Interviewer: What is the target?

Designer: An Actinomycetota protein, possibly just one domain, from the cAMP-binding family that includes catabolite gene activator and the regulatory subunits of cAMP-dependent protein kinases. The site is mostly helical, mixing hydrophobic and charged side chains.

Interviewer: The target sequence is: MAHRPELAEQLLRALARRMRRTTTMVSDLTFTDVPGRVAKMLLLLAQRFGTQEAGRLRVNHELTQAEIAQLVGASRETVNKALADFAQRGWLRLEFKSALILDPERLARRIR

The starting 93-residue minibinder is: MEEIDIEEAKEILKNLEKEFREAVKEKKKDPKKLKKLRKILWQLVELRILLRQAKKRHPDDKKIQKEAKGIIKELKKLKKKLRKKLDEFFKEQ

The two are predicted to dock like this:
Amino acid sequence: MAHRPELAEQLLRALARRMRRTTTMVSDLTFTDVPGRVAKMLLLLAQRFGTQEAGRLRVNHELTQAEIAQLVGASRETVNKALADFAQRGWLRLEFKSALILDPERLARRIR
Amino acid sequence: MEEIDIEEAKEILKNLEKEFREAVKEKKKDPKKLKKLRKILWQLVELRILLRQAKKRHPDDKKIQKEAKGIIKELKKLKKKLRKKLDEFFKEQ
């Protein structure tokens, strides 16, 4: 029942398409400053993997700050400052290997 | 909500390992090498999230728990190699 070939193939196609789309957008983050790149990364993960929690979007990304720094091409310190600023502004809440997106619209505006 | 097939996860990881081996053969000064390494790192992050979600959705499925744990373990090994290569680029820049 859970393993009909048509269903599994559809999931594989959707997975492959989404991974290619997400990868392309992240790898092309040369257009914004570091805080904007961090914001875009979080929103891309939220868009694809986010789950609803009391009307808010949670992302269990399991990334360290070092990994985020390597993905966005910045120092750990610069990434940490960007994340702290977003949290201070109330746009997100940082938790262990997770982020709760409180204000996705303002976070997205930071990209521009 | 996306749900990953364990066999497809194995294939994705195998392909990422191949891409990593090919990327590290390229000259250090090739800017496309850095972009490829970041792309692989991003895909490893996505695969890890998918595998964790599969484990969470099927807590009593012993096969999924065992196989996803094994794939995550191998994924972590590749991630360590990849991060070391990225750090080498960062230091030389």

How are its mutants judged?

Designer: Each is compared with the parent, the best design so far. All structures and outcomes are computed predictions, and real binding may differ.

Interviewer: The first mutant has W to M at position 42, R to N at 48 and L to E at 50, in helix 2. On the target, the tryptophan touches V26, M41, L45 and L71, the arginine E62 and E67, and the leucine F49. Would this swap improve our hit?

Designer: Yes, a predicted improvement, and it becomes the parent. The pose shifts: binder M42 meets target M25, L45 and L71, binder N48 grazes target E62, and binder E50 pairs with target R48, which loses binder E2. That new salt bridge may help, but no change is isolated.

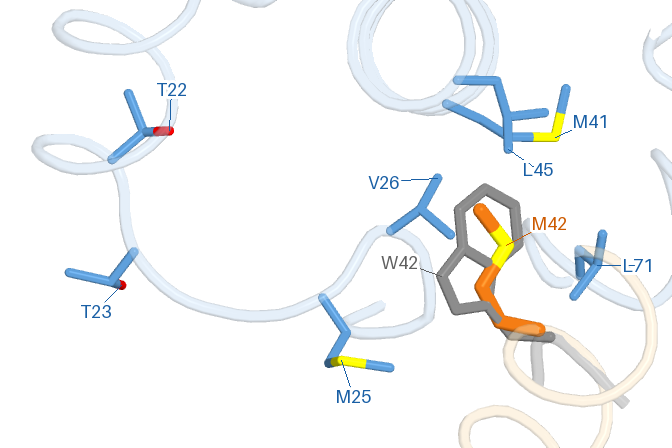
W to M at position 42 near target M25, L45 and L71, with the old side chain gray, the new orange and target residues blue. These views use one predicted model apiece and draw its polar contacts as dashes; the discussion ignores those that don't recur across predictions.

Interviewer: Next come K to R at positions 35 and 39, and Q to E at 53. Binder K35 grazes target S27, our K39 lacks a steady partner, and our Q53 hydrogen-bonds to target F49's backbone. Does binding strengthen or weaken?

Designer: It is predicted to weaken. The pose shifts, neither arginine finds steady contact, and the glutamate only brushes target N60. Losing the backbone bond is a plausible cause.

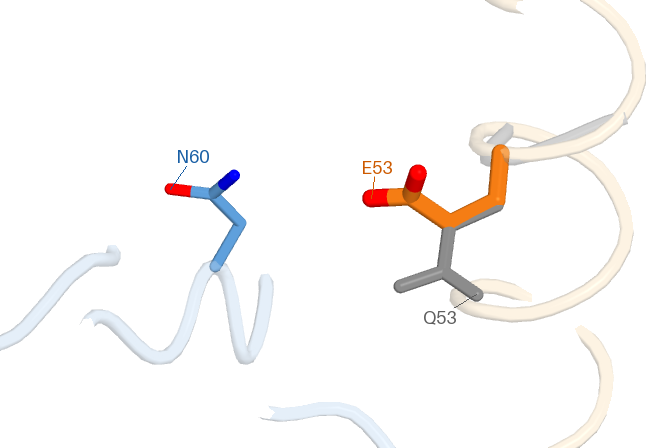
Q to E at position 53 near target N60, with the old binder overlaid on the new pose.

Interviewer: Rate Q to L at position 53, R to Q at 83 and D to N at 87. The glutamine touches target F49, while the other two, in helix 3, hydrogen-bond to target Q70.

Designer: Most likely harmful, by prediction. Both helix 3 replacements still bond to target Q70, but leucine's side chain cannot hydrogen-bond, which again casts suspicion on position 53.

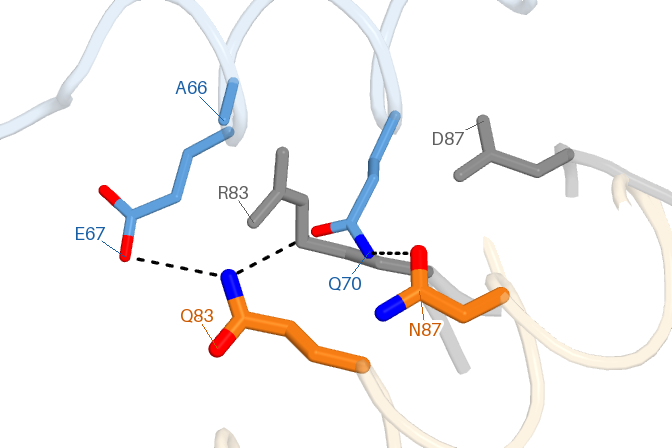
R to Q at position 83 and D to N at 87, near target E67 and Q70.

Interviewer: Take R to M at position 38, K to H at 79 and D to S at 87. On the target, the arginine contacts S27 and Q70's backbone, the lysine E67, and the aspartate Q70. A weaker or stronger partner?

Designer: Far weaker, it appears: the model cannot place it reliably, so no contacts explain why.

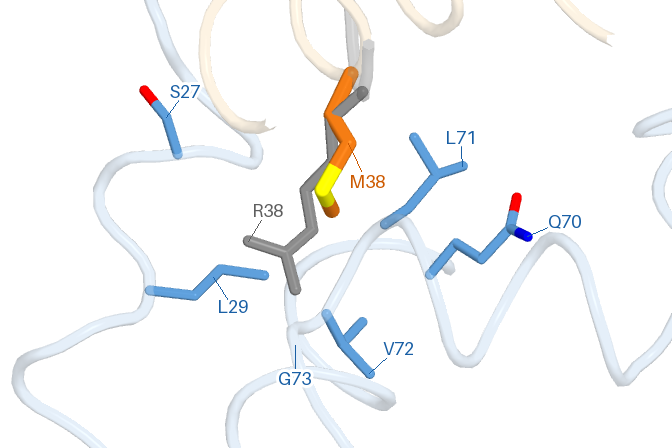
R to M at position 38, near target S27, Q70 and L71.

Interviewer: Would K to V at position 39, where the lysine has no steady contact, improve on the parent?

Designer: Yes, an improvement is predicted, and it is carried forward. Valine nestles against target T22, T23 and V26, and binder helix 1 gains contact with target L11 and L15, though binder R38 loses its bond to target Q70. A compact hydrophobic group probably suits this patch better than a long, charged one.

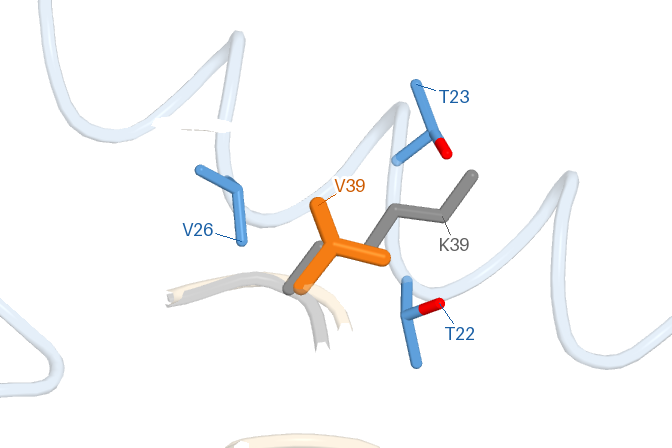
K to V at position 39 near target T22, T23 and V26, with the old binder overlaid on the new pose.

Interviewer: Binder D87 hydrogen-bonds to target Q70. Does D to S at position 87 alone strengthen or weaken binding?

Designer: Neither; predicted binding stays about the same. Serine keeps the bond, suggesting that the earlier loss of a reliable pose traces to position 38 or 79.

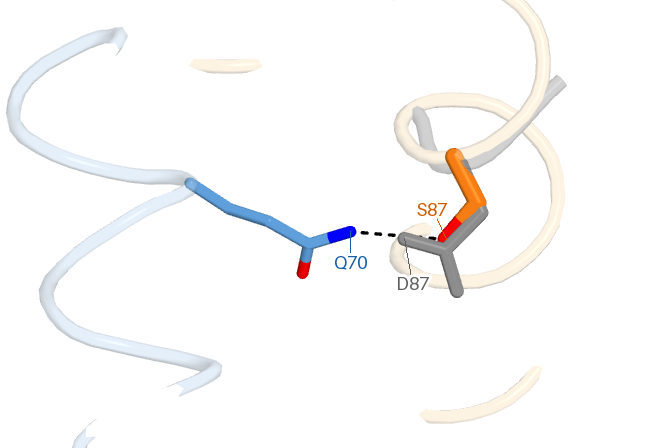
D to S at position 87, beside target Q70.

Interviewer: Rate V to E at position 45, where the helix 2 valine rests against target L63.

Designer: Very harmful, the prediction says. Glutamate still touches that leucine, so the likely cost is burying a charge against a hydrophobic surface.

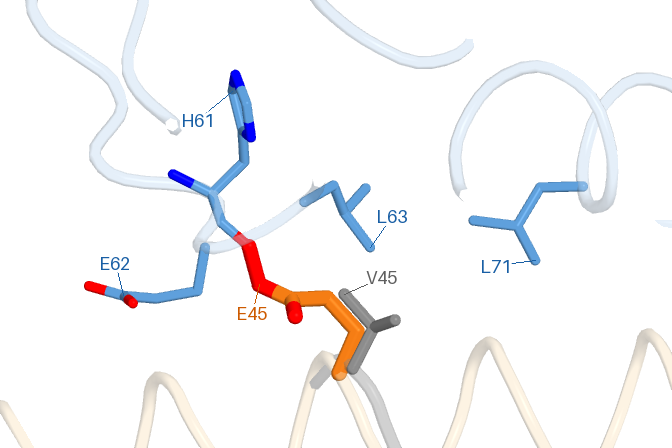
V to E at position 45, near target E62, L63 and L71.

Interviewer: In helix 1, binder E19 grazes target M19. Does E to L at position 19 make a weaker or stronger partner?

Designer: Apparently neither, in the model. Leucine sits more fully against the methionine, but this contact may be too peripheral to matter.

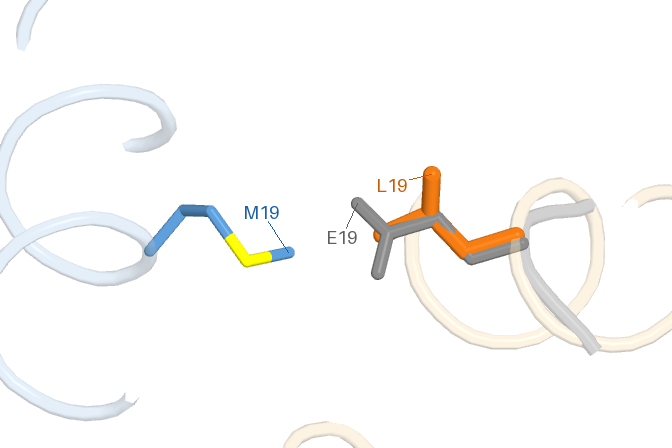
E to L at position 19, beside target M19.

Interviewer: Binder E11 lies against target L11. Would E to I at position 11 improve our hit?

Designer: No, it is a predicted lateral move. Isoleucine keeps the contact, so glutamate's carbon stem perhaps already suffices.

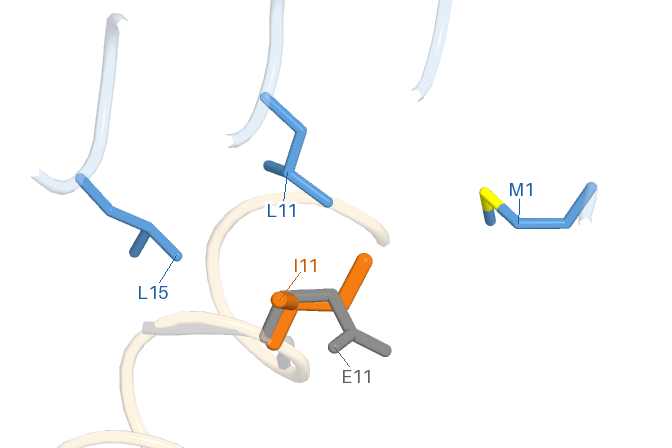
E to I at position 11, near target L11 and L15.

Interviewer: Now E to Q at position 19, I to M at 49 and F to M at 90. On the target, the glutamate grazes M19, the isoleucine touches F49 and H61, and the phenylalanine Q70. Is binding strengthened or weakened?

Designer: Neither, as computed. The glutamine leans on target M19, binder M49 keeps both partners, and binder M90 makes only faint contact. Hydrogen bonds gained elsewhere may offset one lost by binder Q53.

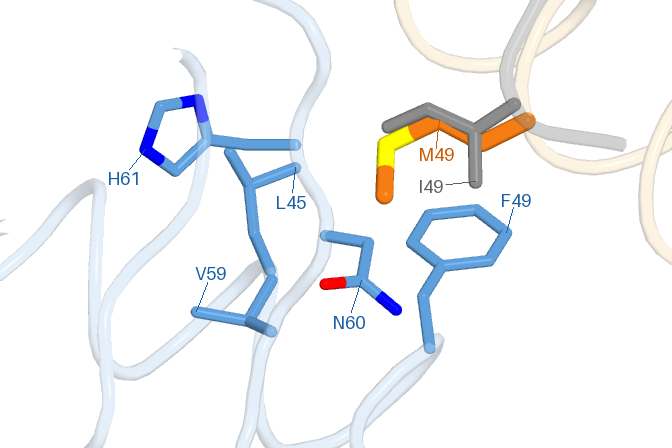
I to M at position 49, near target F49 and H61.

Interviewer: Rate E to A at position 11, K to A at 25 and R to G at 83. The glutamate touches target L11, the lysine nothing steadily, and the arginine bonds to target E67 and Q70.

Designer: Most likely neutral, by prediction. Binder A11 keeps its contact, while glycine gives up the arginine's bonds. The contacts don't explain why that is tolerated.

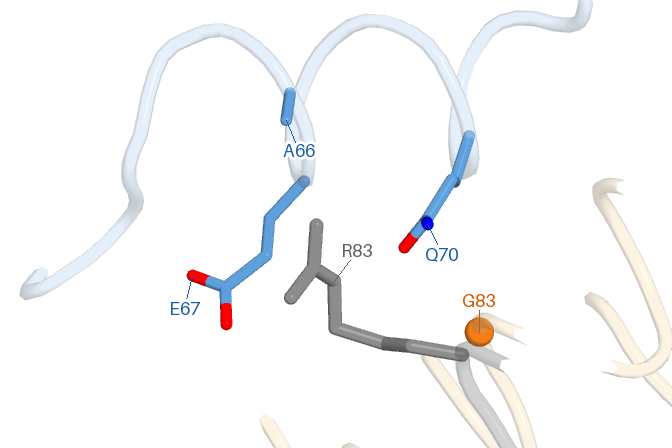
R to G at position 83, near target E67 and Q70.

Interviewer: Consider I to D at position 12, R to Y at 38 and K to R at 79. On the target, the isoleucine meets L15 and R18, the arginine V26 and L71's backbone, and the lysine E67. Weaker or stronger?

Designer: Much weaker, it appears, with no dependable predicted pose. A charge beside target L15 or a ring at position 38 could be responsible.

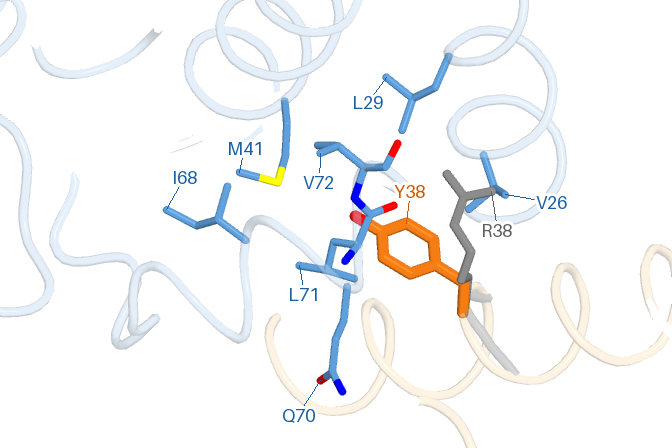
R to Y at position 38 near target V26 and L71, with the mutant overlaid on the parent's pose.

Interviewer: Would R to H at position 38 alone, replacing that same contact with target V26 and L71, improve on the parent?

Designer: No, a large predicted setback. Histidine only skims target V26, Q70 and L71, and binder E46 and R83 lose some contacts. Arginine's reach to the target backbone seems important.

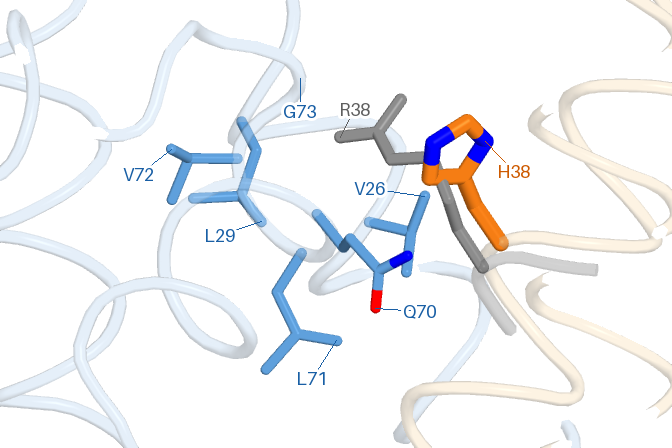
R to H at position 38, near target V26, Q70 and L71.

Interviewer: Next are E to S at position 11, R to E at 83 and D to E at 87. On the target, the glutamate touches L11, the arginine E67 and Q70, and the aspartate Q70. Does binding strengthen or weaken?

Designer: It is expected to weaken. Serine keeps its contact, binder E87 hardly meets target Q70, and binder E83 sits near target E67. Since glycine is tolerated at 83, repulsion is a likelier cause than the missing arginine.

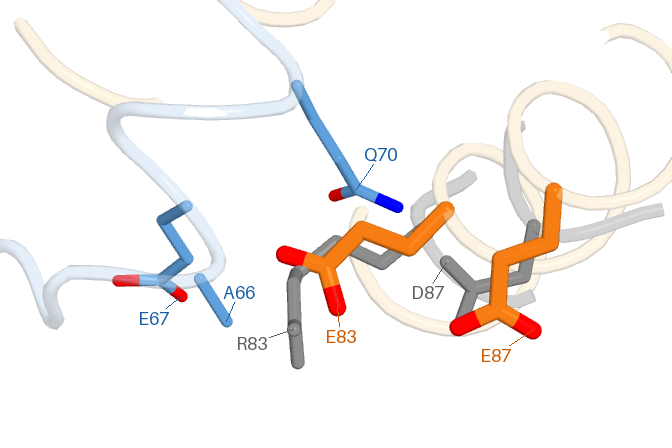
R to E at position 83 and D to E at 87, near target E67 and Q70.

Interviewer: Rate K to Q at position 56, where the helix 2 lysine just brushes target N60.

Designer: Neutral, the model suggests. Glutamine has no steady partner, and the faint original contact probably contributes little.

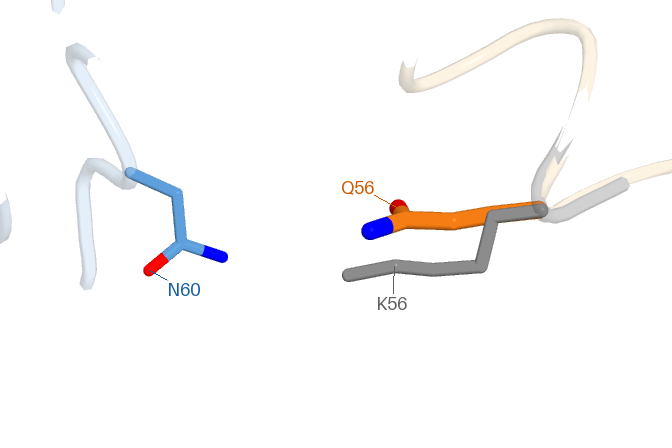
K to Q at position 56, near target N60.

Interviewer: Take I to A at position 49, with K to R at 56 and 79. The isoleucine touches target F49 and H61, and the lysines target N60 and E67 respectively. A weaker or stronger partner?

Designer: Far weaker, as modelled. Alanine loses target H61, binder R56 grazes target T51, and binder R79 keeps the salt bridge and bonds to target E62's backbone but approaches target K97. Binder Q53 and R83 also lose hydrogen bonds. Reduced packing and repulsion may both contribute.

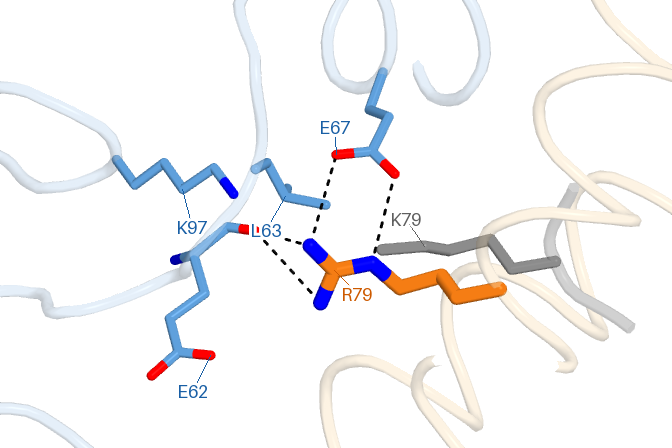
K to R at position 79, near target E62, E67 and K97.

Interviewer: Would D to E at position 87 alone, where aspartate bonds to target Q70, improve our hit?

Designer: No, the prediction is a lateral move. The bond disappears, so it seems dispensable, though binder R38 gains one to that glutamine's backbone.

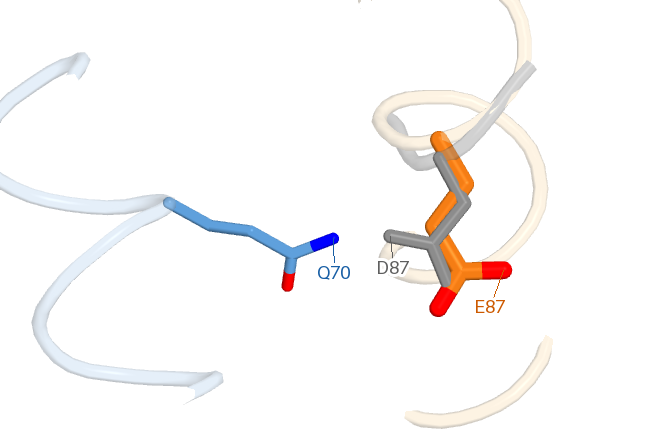
D to E at position 87, beside target Q70.

Interviewer: Which design comes out best?

Designer: The one carrying V39, M42, N48 and E50, with a confidently modelled interface and better predicted binding than the start: MEEIDIEEAKEILKNLEKEFREAVKEKKKDPKKLKKLRVILMQLVELNIELRQAKKRHPDDKKIQKEAKGIIKELKKLKKKLRKKLDEFFKEQ

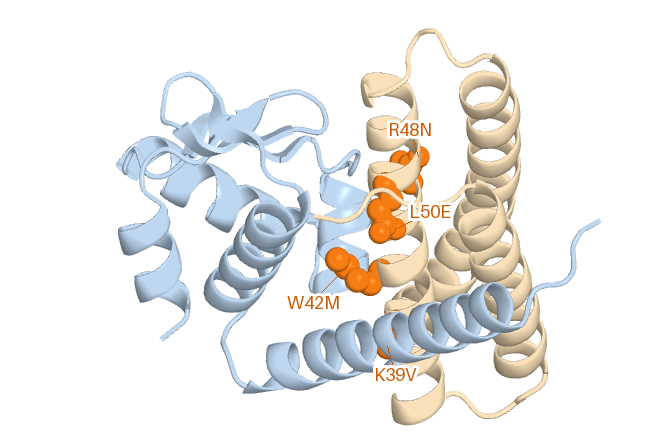
The final complex, with the target pale blue, the binder pale orange and side chains differing from the start as orange spheres.

Interviewer: So what does this target want?

Designer: The predictions favor a hydrophobic face on helix 2: valine at 39 against target T22, T23 and V26, valine at 45 against target L63, and isoleucine or methionine at 49 against target F49 and H61. Binder M42, N48 and E50 are supported only as a group.

Around that face, they favor arginine at 38 and probably glutamine at 53, both reaching the target backbone, and perhaps lysine at 79 opposite target E67. Binder positions 11, 19, 56 and 87 look tolerant. They disfavor glutamate at 45 and replacing arginine at 38 and, less certainly, alanine at 49 or an acid at 12 or 83.